A tyrosine flanked by glutamates marks the site studied here on a VOC family protein from Deinococcus. The binder is a nanobody. Every structure and binding effect below comes from computation, and none is an experimental result.

Target: MKYGYTALFVESVYETIDFYERAFGFERGTILESGEYGELKTGSTTLAFTARSIVKTLSDVAFEPAALHKPAPPLELGMVTDSVDADFERAVAAGAVVVKPPENKTWGRVAYVRDNNGFLIEIVSHTTG

Starting nanobody: QVQLVESGGGLVQAGGSLRLSCAASGSISRFNVVGWYRQAPGKQRELVAVISSDGNTYYADSVEGRSTISSDNAKNTVYLQLSSLKPEDTAVYYCNAMVMDRYTGRLIAEYWGQGTQVTVSS

Structure prediction before any mutation:
């Protein structure tokens, strides 16, 4: 068994990928023209987005949609960088919602934002800077 | 080479019904999701209904209760039955099919038909 990918269930795949490009600087990968599925190029592990309509069709599983007006789902996406403050400012300028501005912790420099769907993002350096 | 061919469009009076057909040149069962999208003049293409290879369905709110999507694997055809048609249902209706990668389980490919016109007169 291997951990193959994370897929986030979103309302708009195109809007989410556009947001992640602007906020975090990821390149887009494959995106279906229909807008039902798409991927970012994130290195060794695939981060993907699936339209909620297609999740119901493929698997008929229940889930609680993320939204900015709700608490973040109990997970985080860790974005590791050498430039926490600059990358935090970029994310906020692109419309990410501030949860915690950059702060030094014993394990590194850390900031928290929420993406346009309300998912929690940790922007982190494991070296104090 | 897989091709999708829509048929069954046309002019219909408000309150009427149509059945759209999407015939695949290959086996329709190879697709993980097959469905219908529509594009009205001046609007973005929108989802209408989809059906999975397992028979699970999803309908857009605009057609919920007025439409039925079904498949006939022996005929390699997916059907969309539309009833209680309204002028706002006027659009080009496109068949779409999506394929999952056997190795990763991710949706990686899609195919489109050329579209069939549905016009609903008041």
């Amino acid at each position: 068994m291997k951990y193959g990918y994370t897929a986030l269930f979103v309302e708009s795949v195109y809007e989410t990928i556009d947001f992640y490009e602007r906020a975090f600087g990821f390149e887009r990968g494959t995106i279906l023209e229909s807008g039902e599925y798409g991927e970012l190029k994130t290195g060794s592990t695939t981060l993907a987005f699936t339209a909620r309509s297609i999740v119901k069709t493929l698997s008929d599983v229940a889930f609680e949609p993320a939204a900015l007006h709700k608490p973040a789902p109990p997970l985080e996406l860790g974005m590791v960088t050498d430039s926490v403050d600059a990358d935090f400012e970029r994310a906020v300028a692109a419309g990410a919602v501030v949860v915690k501005p950059p702060e030094n912790k014993t394990w590194g420099r850390v900031a928290y934002v929420r993406d346009n769907n309300g998912f929690l993002i940790e922007i982190v350096s494991h070296t104090t800077g | 080479q897989v091709q999708l061919v829509e048929s069954g469009g046309g002019l219909v009076q408000a309150g009427g019904s149509l059945r759209l057909s999407c015939a695949a040149s290959g086996s329709i069962s190879r697709f993980n999701v097959v469905g219908w999208y529509r594009q009205a003049p001046g609007k973005q293409r929108e989802l209408v209904a989809v059906i999975s290879s397992d028979g699970n369905t999803y309908y857009a709110d605009s057609v919920e209760g007025r439409s039925t999507i079904s498949s006939d694997n022996a005929k390699n055809t997916v059907y969309l039955q539309l009833s209680s048609l309204k002028p706002e249902d006027t659009a080009v209706y496109y068949c779409n099919a999506m394929v999952m990668d056997r190795y990763t389980g991710r949706l990686i490919a899609e195919y489109w038909g050329q579209g069939t016109q549905v016009t609903v007169s008041s």

Numbering runs sequentially along each chain, without an antibody scheme. Each step alters the template, the best design so far, and is compared with it. Changed residues always belong to the binder, and the residues they contact belong to the target.

Step 1 changes Met98 to Trp and Leu107 to Thr, both in CDR3. Met98 rests against the target's Glu36 and Ile54, and Leu107 against its Tyr37 and Leu58. What follows when one grows and the other shrinks?

Prediction: Binding weakens. Trp98 reaches Leu32 and Leu58 and hydrogen bonds to Glu36, but Thr107 has no stable partner. A small polar residue probably covers this hydrophobic patch poorly.

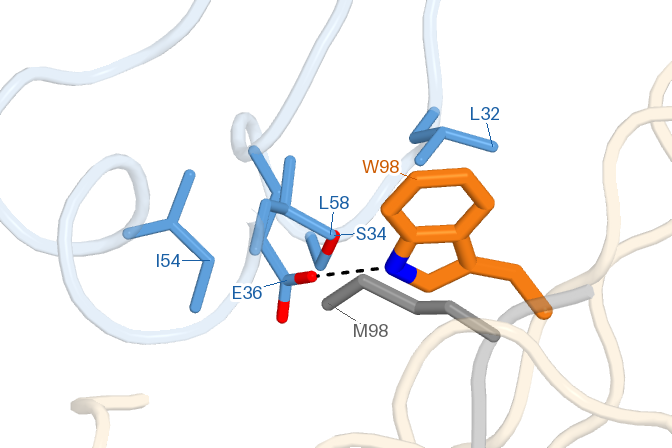
Met98 to Trp near the target's Leu32, Glu36 and Leu58, with the old side chain gray, the new one orange and target residues blue. In every panel, a dashed line is a polar contact in that particular model; only those that persist from model to model count as bonds in the text.

Step 2 takes Thr104 to Phe, Arg106 to Met and Ile108 to Tyr in CDR3. Thr104 grazes Tyr5 and Ile108 grazes Leu32, while Arg106 lies against Tyr5 and Tyr37, forms a salt bridge with Glu39 and hydrogen bonds to Thr46. How does an uncharged set fare?

Prediction: It weakens binding. Neither new ring settles against the target, and Met106 only brushes Tyr37 and Glu39. Losing arginine's polar bonds is the likely cost.

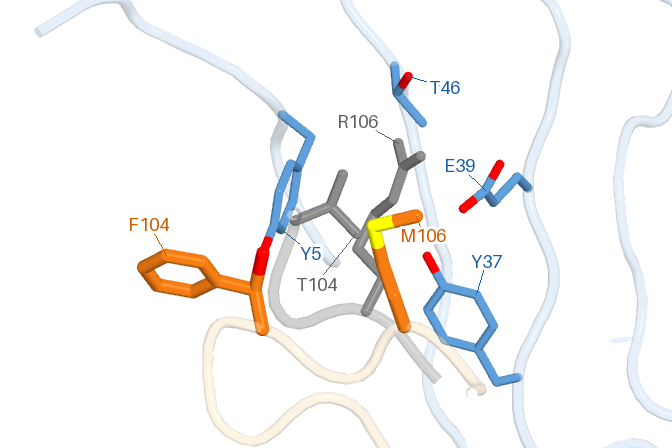
Arg106 to Met and Thr104 to Phe beside the target's Tyr5, Tyr37, Glu39 and Thr46.

Step 3 changes Val50 to Tyr in CDR2 and Ile108 to Glu. Val50 sits against Thr57, and Ile108 just reaches Leu32. What do a ring and an acid bring?

Prediction: Weaker binding, although Tyr50 hydrogen bonds to Glu36 and meets Ser53, Ile54 and Thr57. Glu108 finds no partner. The contacts do not explain the loss, though added negative charge may suit this acidic site badly.

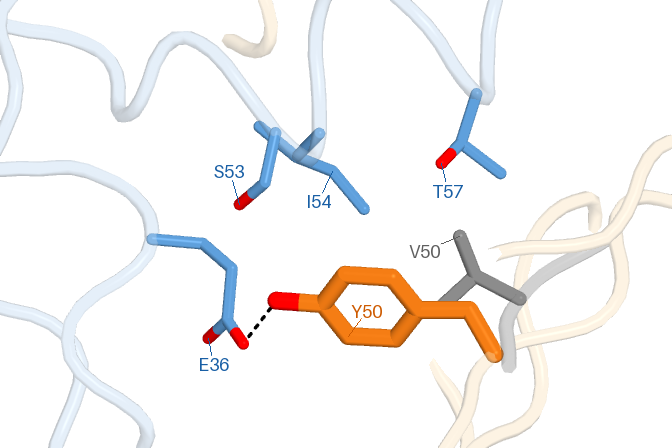
Val50 to Tyr with the target's Glu36, Ser53, Ile54 and Thr57.

Step 4 combines Ser52 to Gln and Tyr58 to Asn in CDR2 with Thr104 to Val. Ser52 touches Thr57, Tyr58 covers Ser53 and Lys56, and Thr104 skims Tyr5. How do amides do along the target's helix?

Prediction: The combination weakens binding. Gln52 and Asn58 bond to the backbone of Leu58 and Thr57 respectively, while Val104 loses touch. The new bonds may not repay the lost aromatic cover.

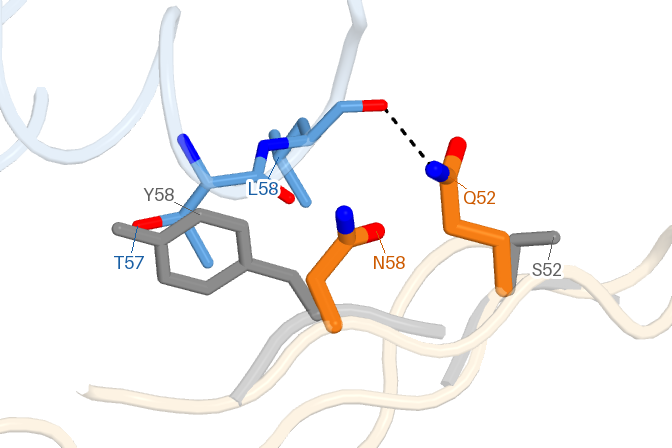
Tyr58 to Asn and Ser52 to Gln near the target's Thr57 and Leu58, with the old binder overlaid on the new pose.

Step 5 changes Asn96 to Ile, Gly105 to Ser and Arg106 to Pro. The first two lightly touch Ser34 and Tyr5 respectively, and Arg106 bonds to Glu39 and Thr46. How does CDR3 respond?

Prediction: Binding weakens greatly. Ile96 and Ser105 stay peripheral. Pro106 still meets Tyr5 and Tyr37 but makes neither polar bond, and it may also distort the loop.

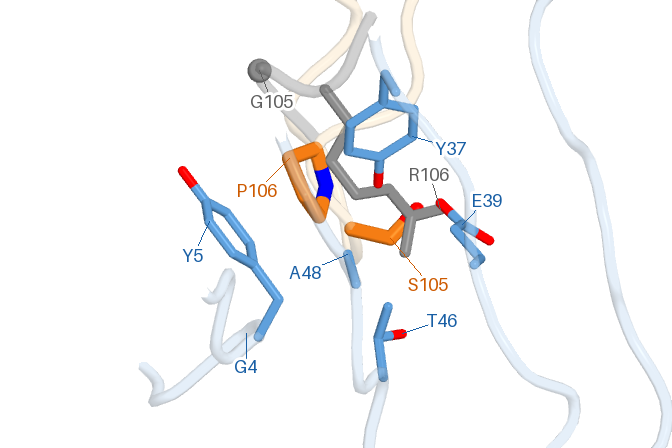
Arg106 to Pro and Gly105 to Ser by the target's Tyr5, Tyr37, Glu39 and Thr46.

Step 6 changes Leu107 to Phe and Glu110 to Asp. Leu107 touches Tyr37 and Leu58. Glu110, also in CDR3, hydrogen bonds to Ser34 and the backbone of Glu33 and Ser34, close to Glu33's negative charge. What do a ring and a shorter acid do?

Prediction: They strengthen binding, and this design becomes the template. Phe107 adds Leu32 and Ile54 to leucine's contacts, apparently filling the patch better. Asp110 keeps the hydrogen bonds without the close approach of like charges. Either change or both could be responsible.

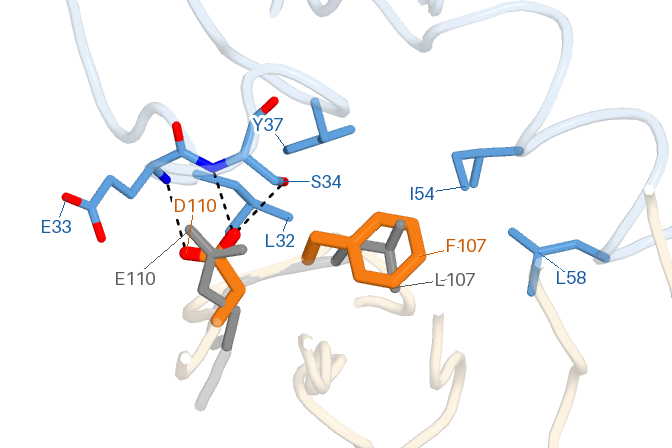
Glu110 to Asp and Leu107 to Phe among the target's Leu32, Glu33, Ser34, Tyr37, Ile54 and Leu58.

Step 7 takes Gly105 to Val, Arg106 to His and Ile108 to Leu. Gly105 grazes Tyr5, Arg106 pairs with Glu39 and Thr46, and Ile108 skims Thr30 and Leu32. What does histidine offer here?

Prediction: The set weakens binding. Val105 settles against Tyr5 and Leu108 stays marginal. His106 hydrogen bonds to Glu39, but a mostly neutral ring probably cannot match a salt bridge.

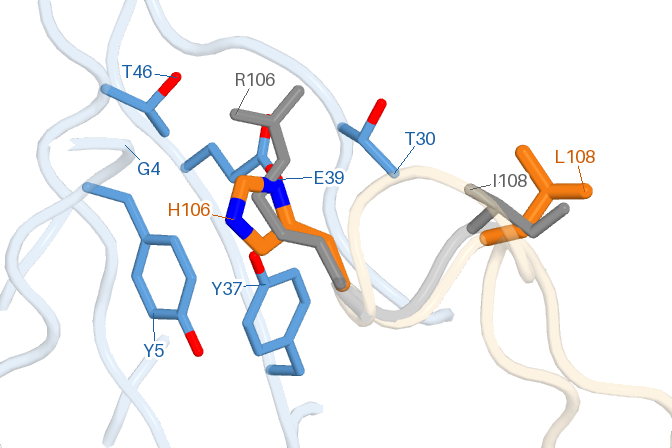
Arg106 to His and Ile108 to Leu near the target's Tyr5, Thr30, Tyr37, Glu39 and Thr46.

Step 8 changes Ser52 to Pro, Arg106 to Ser and Phe107 to Thr. Ser52 touches Thr57, Arg106 pairs with Glu39, and Phe107 fills the hydrophobic patch. How do compact side chains fare?

Prediction: Binding weakens sharply, and the complex cannot be modelled reliably. Giving up both the salt bridge and the ring is a plausible cause.

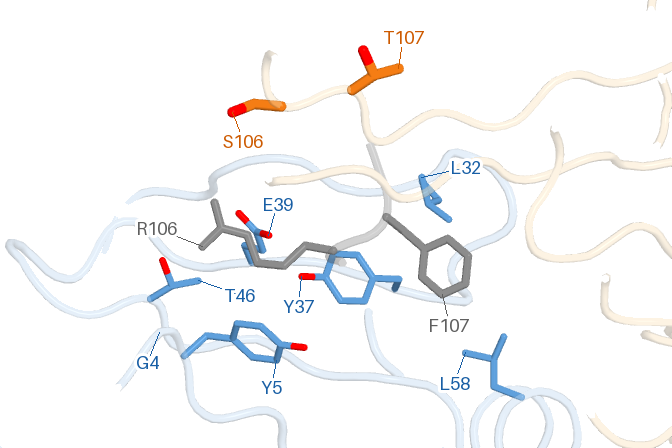
Arg106 to Ser and Phe107 to Thr, overlaid on the earlier pose near the target's Leu32, Tyr37, Glu39 and Leu58.

Step 9 changes Met98 to Ile, Phe107 to Leu and Asp110 to His. Met98 and Phe107 share Leu32 and Ile54, while Asp110 bonds to the Glu33–Ser34 loop. What comes of reshaping all three?

Prediction: Much weaker binding, with the binder's placement uncertain. Leu107 is workable in the starting design, so suspicion falls more on the other two changes.

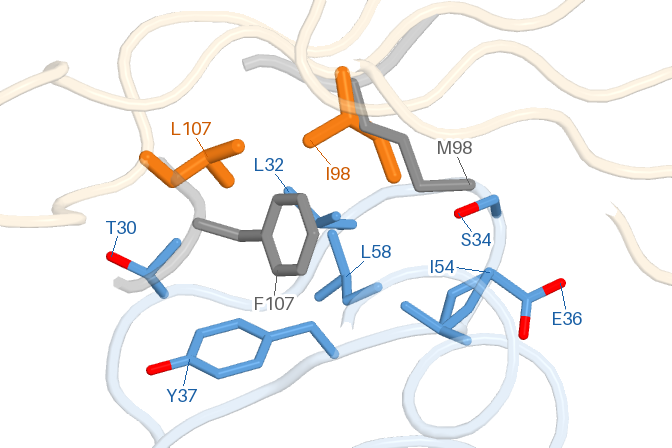
Phe107 to Leu and Met98 to Ile, overlaid on the earlier pose near the target's Leu32, Glu36, Tyr37, Ile54 and Leu58.

Step 10 changes Asn32 to Asp in CDR1, with Asp54 to Glu and Asn56 to Arg in CDR2. Asn32 brushes Leu58, Asp54 has no lasting contact, and Asn56 now only skims Thr57 and Leu58. What happens at this edge of the interface?

Prediction: Binding strengthens, and all three changes enter the template. Arg56 lies along Thr57 and Ser59, and the binder's Val33 and Met100 gain contacts with Ile54 and Leu58 respectively. The two acids add no contacts, so arginine's reach is the likeliest contributor, though it is not tested alone.

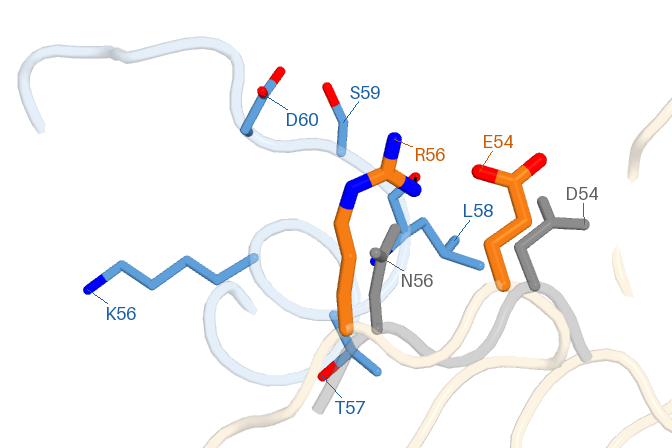
Asn56 to Arg and Asp54 to Glu alongside the target's Thr57, Leu58, Ser59 and Asp60.

Step 11 pairs Gly105 to Val with Asp110 to Arg. Gly105 grazes Tyr5, and Asp110 bonds to the loop carrying Glu33. What does a positive charge do beside that glutamate?

Prediction: The pair weakens binding severely, and no dependable pose emerges. Aspartate accepts hydrogen bonds from the backbone, a role that arginine's side chain, a donor, presumably cannot fill.

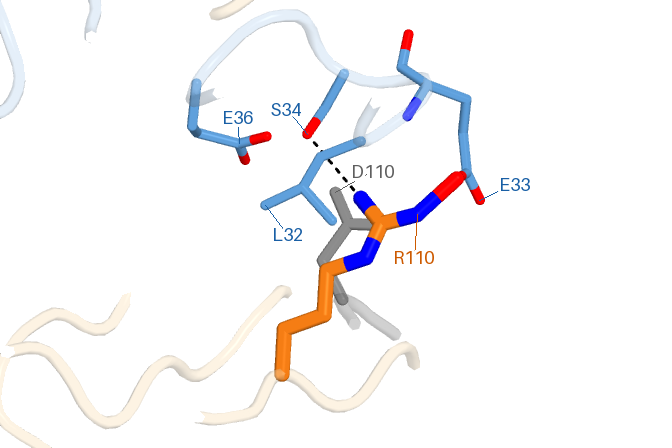
Asp110 to Arg at the target's Leu32, Glu33, Ser34 and Glu36.

Step 12 takes Tyr58 to Asp, Asn96 to Gly and Thr104 to Pro. Tyr58 covers Ser53 and Lys56, while the others lightly touch Ser34 and Tyr5 respectively. How does an acid fare beside the lysine?

Prediction: The trio greatly weakens binding. Asp58 touches the same residues but forms no salt bridge. Pro104 gains a backbone bond to Tyr5, Gly96 loses contact, and the binder's Arg106 lets go of Thr46. Ring loss and a reshaped CDR3 may both contribute.

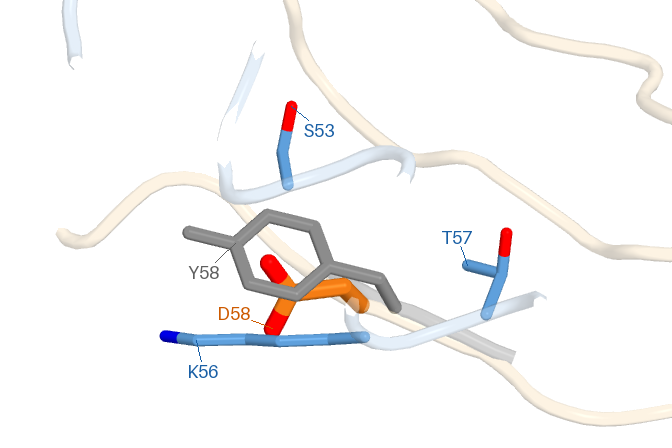
Tyr58 to Asp facing the target's Ser53, Lys56 and Thr57.

Step 13 changes Ile51 to Thr and Tyr58 to Phe in CDR2. Ile51 skims Thr57, and Tyr58 rests on Ser53 and Lys56. Does the tyrosine's hydroxyl matter?

Prediction: Binding is about the same, and the template stays. Thr51 makes no firm contact, while Phe58 keeps both partners, suggesting that the ring suffices.

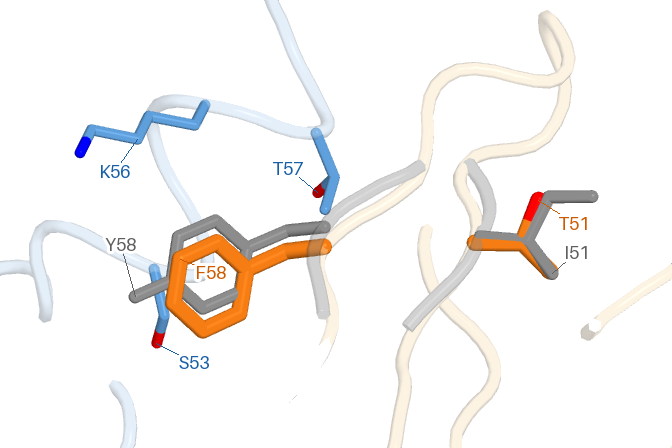
Tyr58 to Phe and Ile51 to Thr near the target's Ser53, Lys56 and Thr57.

Step 14 changes Tyr58 to Arg, Thr104 to Val and Ala109 to Leu. Tyr58 lies on Ser53 and Lys56, Thr104 brushes Tyr5, and Ala109 in CDR3 brushes Leu32. What is the net effect?

Prediction: A large weakening of binding. Arg58 keeps Ser53 but loses Lys56, perhaps through charge repulsion. Val104 drifts out of contact, and Leu109 gains nothing.

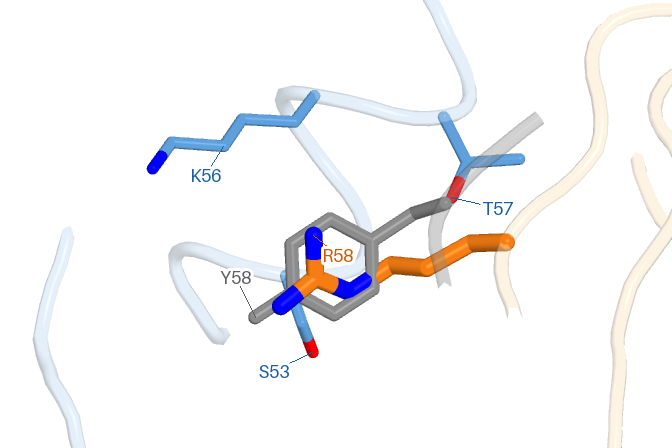
Tyr58 to Arg opposite the target's Ser53, Lys56 and Thr57.

Step 15 changes Arg56 to Ile and Asp110 to Glu. Arg56 touches Thr57 and Ser59, and Asp110 bonds to Glu33 and Ser34. How do a branched residue and a longer acid compare?

Prediction: They weaken binding. Ile56 keeps both partners and Glu110 keeps the hydrogen bonds, but its charge again sits near Glu33, a likely penalty.

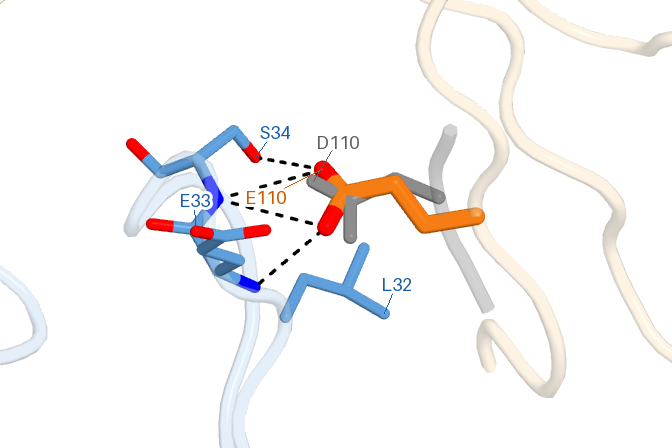
Asp110 to Glu against the target's Leu32, Glu33 and Ser34.

Step 16 changes Arg106 to Tyr and Asp110 to Arg. The old residues bond to Glu39 and Thr46, and to the Glu33–Ser34 loop, respectively. What happens when the positive charge moves along CDR3?

Prediction: Binding weakens drastically, and the pose is too uncertain to read. Both sets of polar bonds are probably lost.

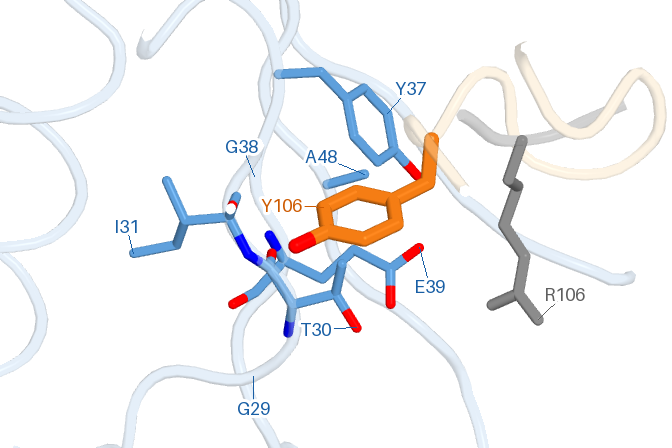
Arg106 to Tyr, overlaid on the earlier pose near the target's Thr30, Tyr37 and Glu39.

Step 17 takes Arg56 to Leu and Asp110 to Gln. Arg56 lies on Thr57 and Ser59, and Asp110 bonds to Glu33 and Ser34. How do neutral replacements fare?

Prediction: They weaken binding greatly. Leu56 keeps its partners and adds Asp60, and Gln110 retains the hydrogen bonds, so the contacts leave the size of the loss unexplained. A charged acceptor may simply hold the loop's backbone better than an amide.

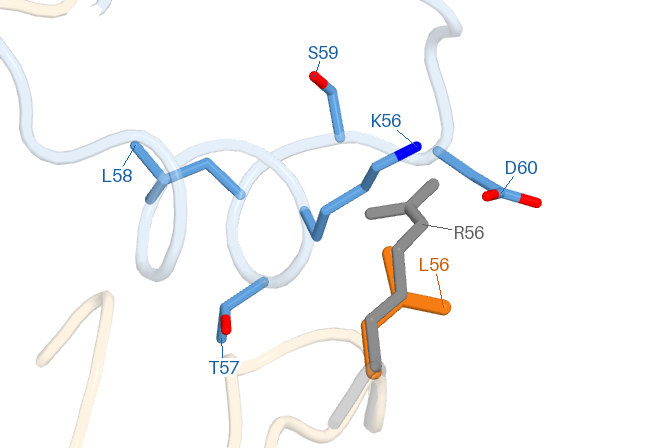
Arg56 to Leu beside the target's Thr57, Ser59 and Asp60.

The best design is the template from step 10, carrying Asn32 to Asp, Asp54 to Glu, Asn56 to Arg, Leu107 to Phe and Glu110 to Asp. It is predicted to bind far more strongly than the starting nanobody, with a confidently modelled interface.

Final nanobody: QVQLVESGGGLVQAGGSLRLSCAASGSISRFDVVGWYRQAPGKQRELVAVISSEGRTYYADSVEGRSTISSDNAKNTVYLQLSSLKPEDTAVYYCNAMVMDRYTGRFIADYWGQGTQVTVSS

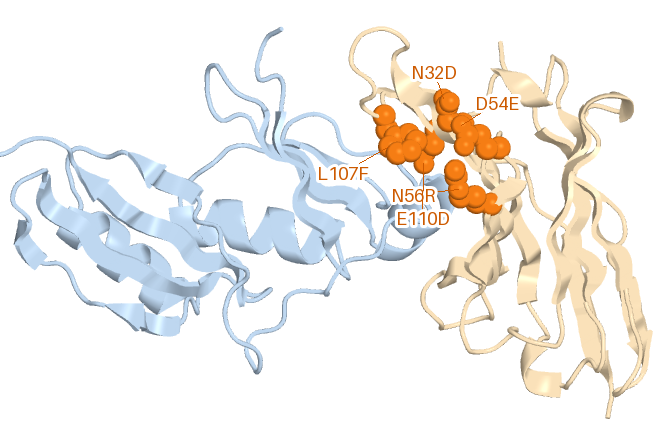
The final complex, with the target pale blue, the binder pale orange and side chains that differ from the start as orange spheres.

Because changes come in groups, each position's role is inferred. The predictions favor three features in the binder's CDR3: arginine at 106 for the target's Glu39 and Thr46, a short acid at 110 for its Glu33–Ser34 loop, and phenylalanine at 107 for the patch formed by its Leu32, Tyr37, Ile54 and Leu58, supported by the binder's Met98 and Met100. In CDR2 they favor an aromatic ring at 58 over the target's Ser53 and Lys56, and arginine at 56 along its Thr57 and Ser59. They argue against giving up the salt bridge at 106, putting a small polar residue at 107, lengthening, neutralizing or reversing the acid at 110, and trading the ring at 58 for an amide or a charge.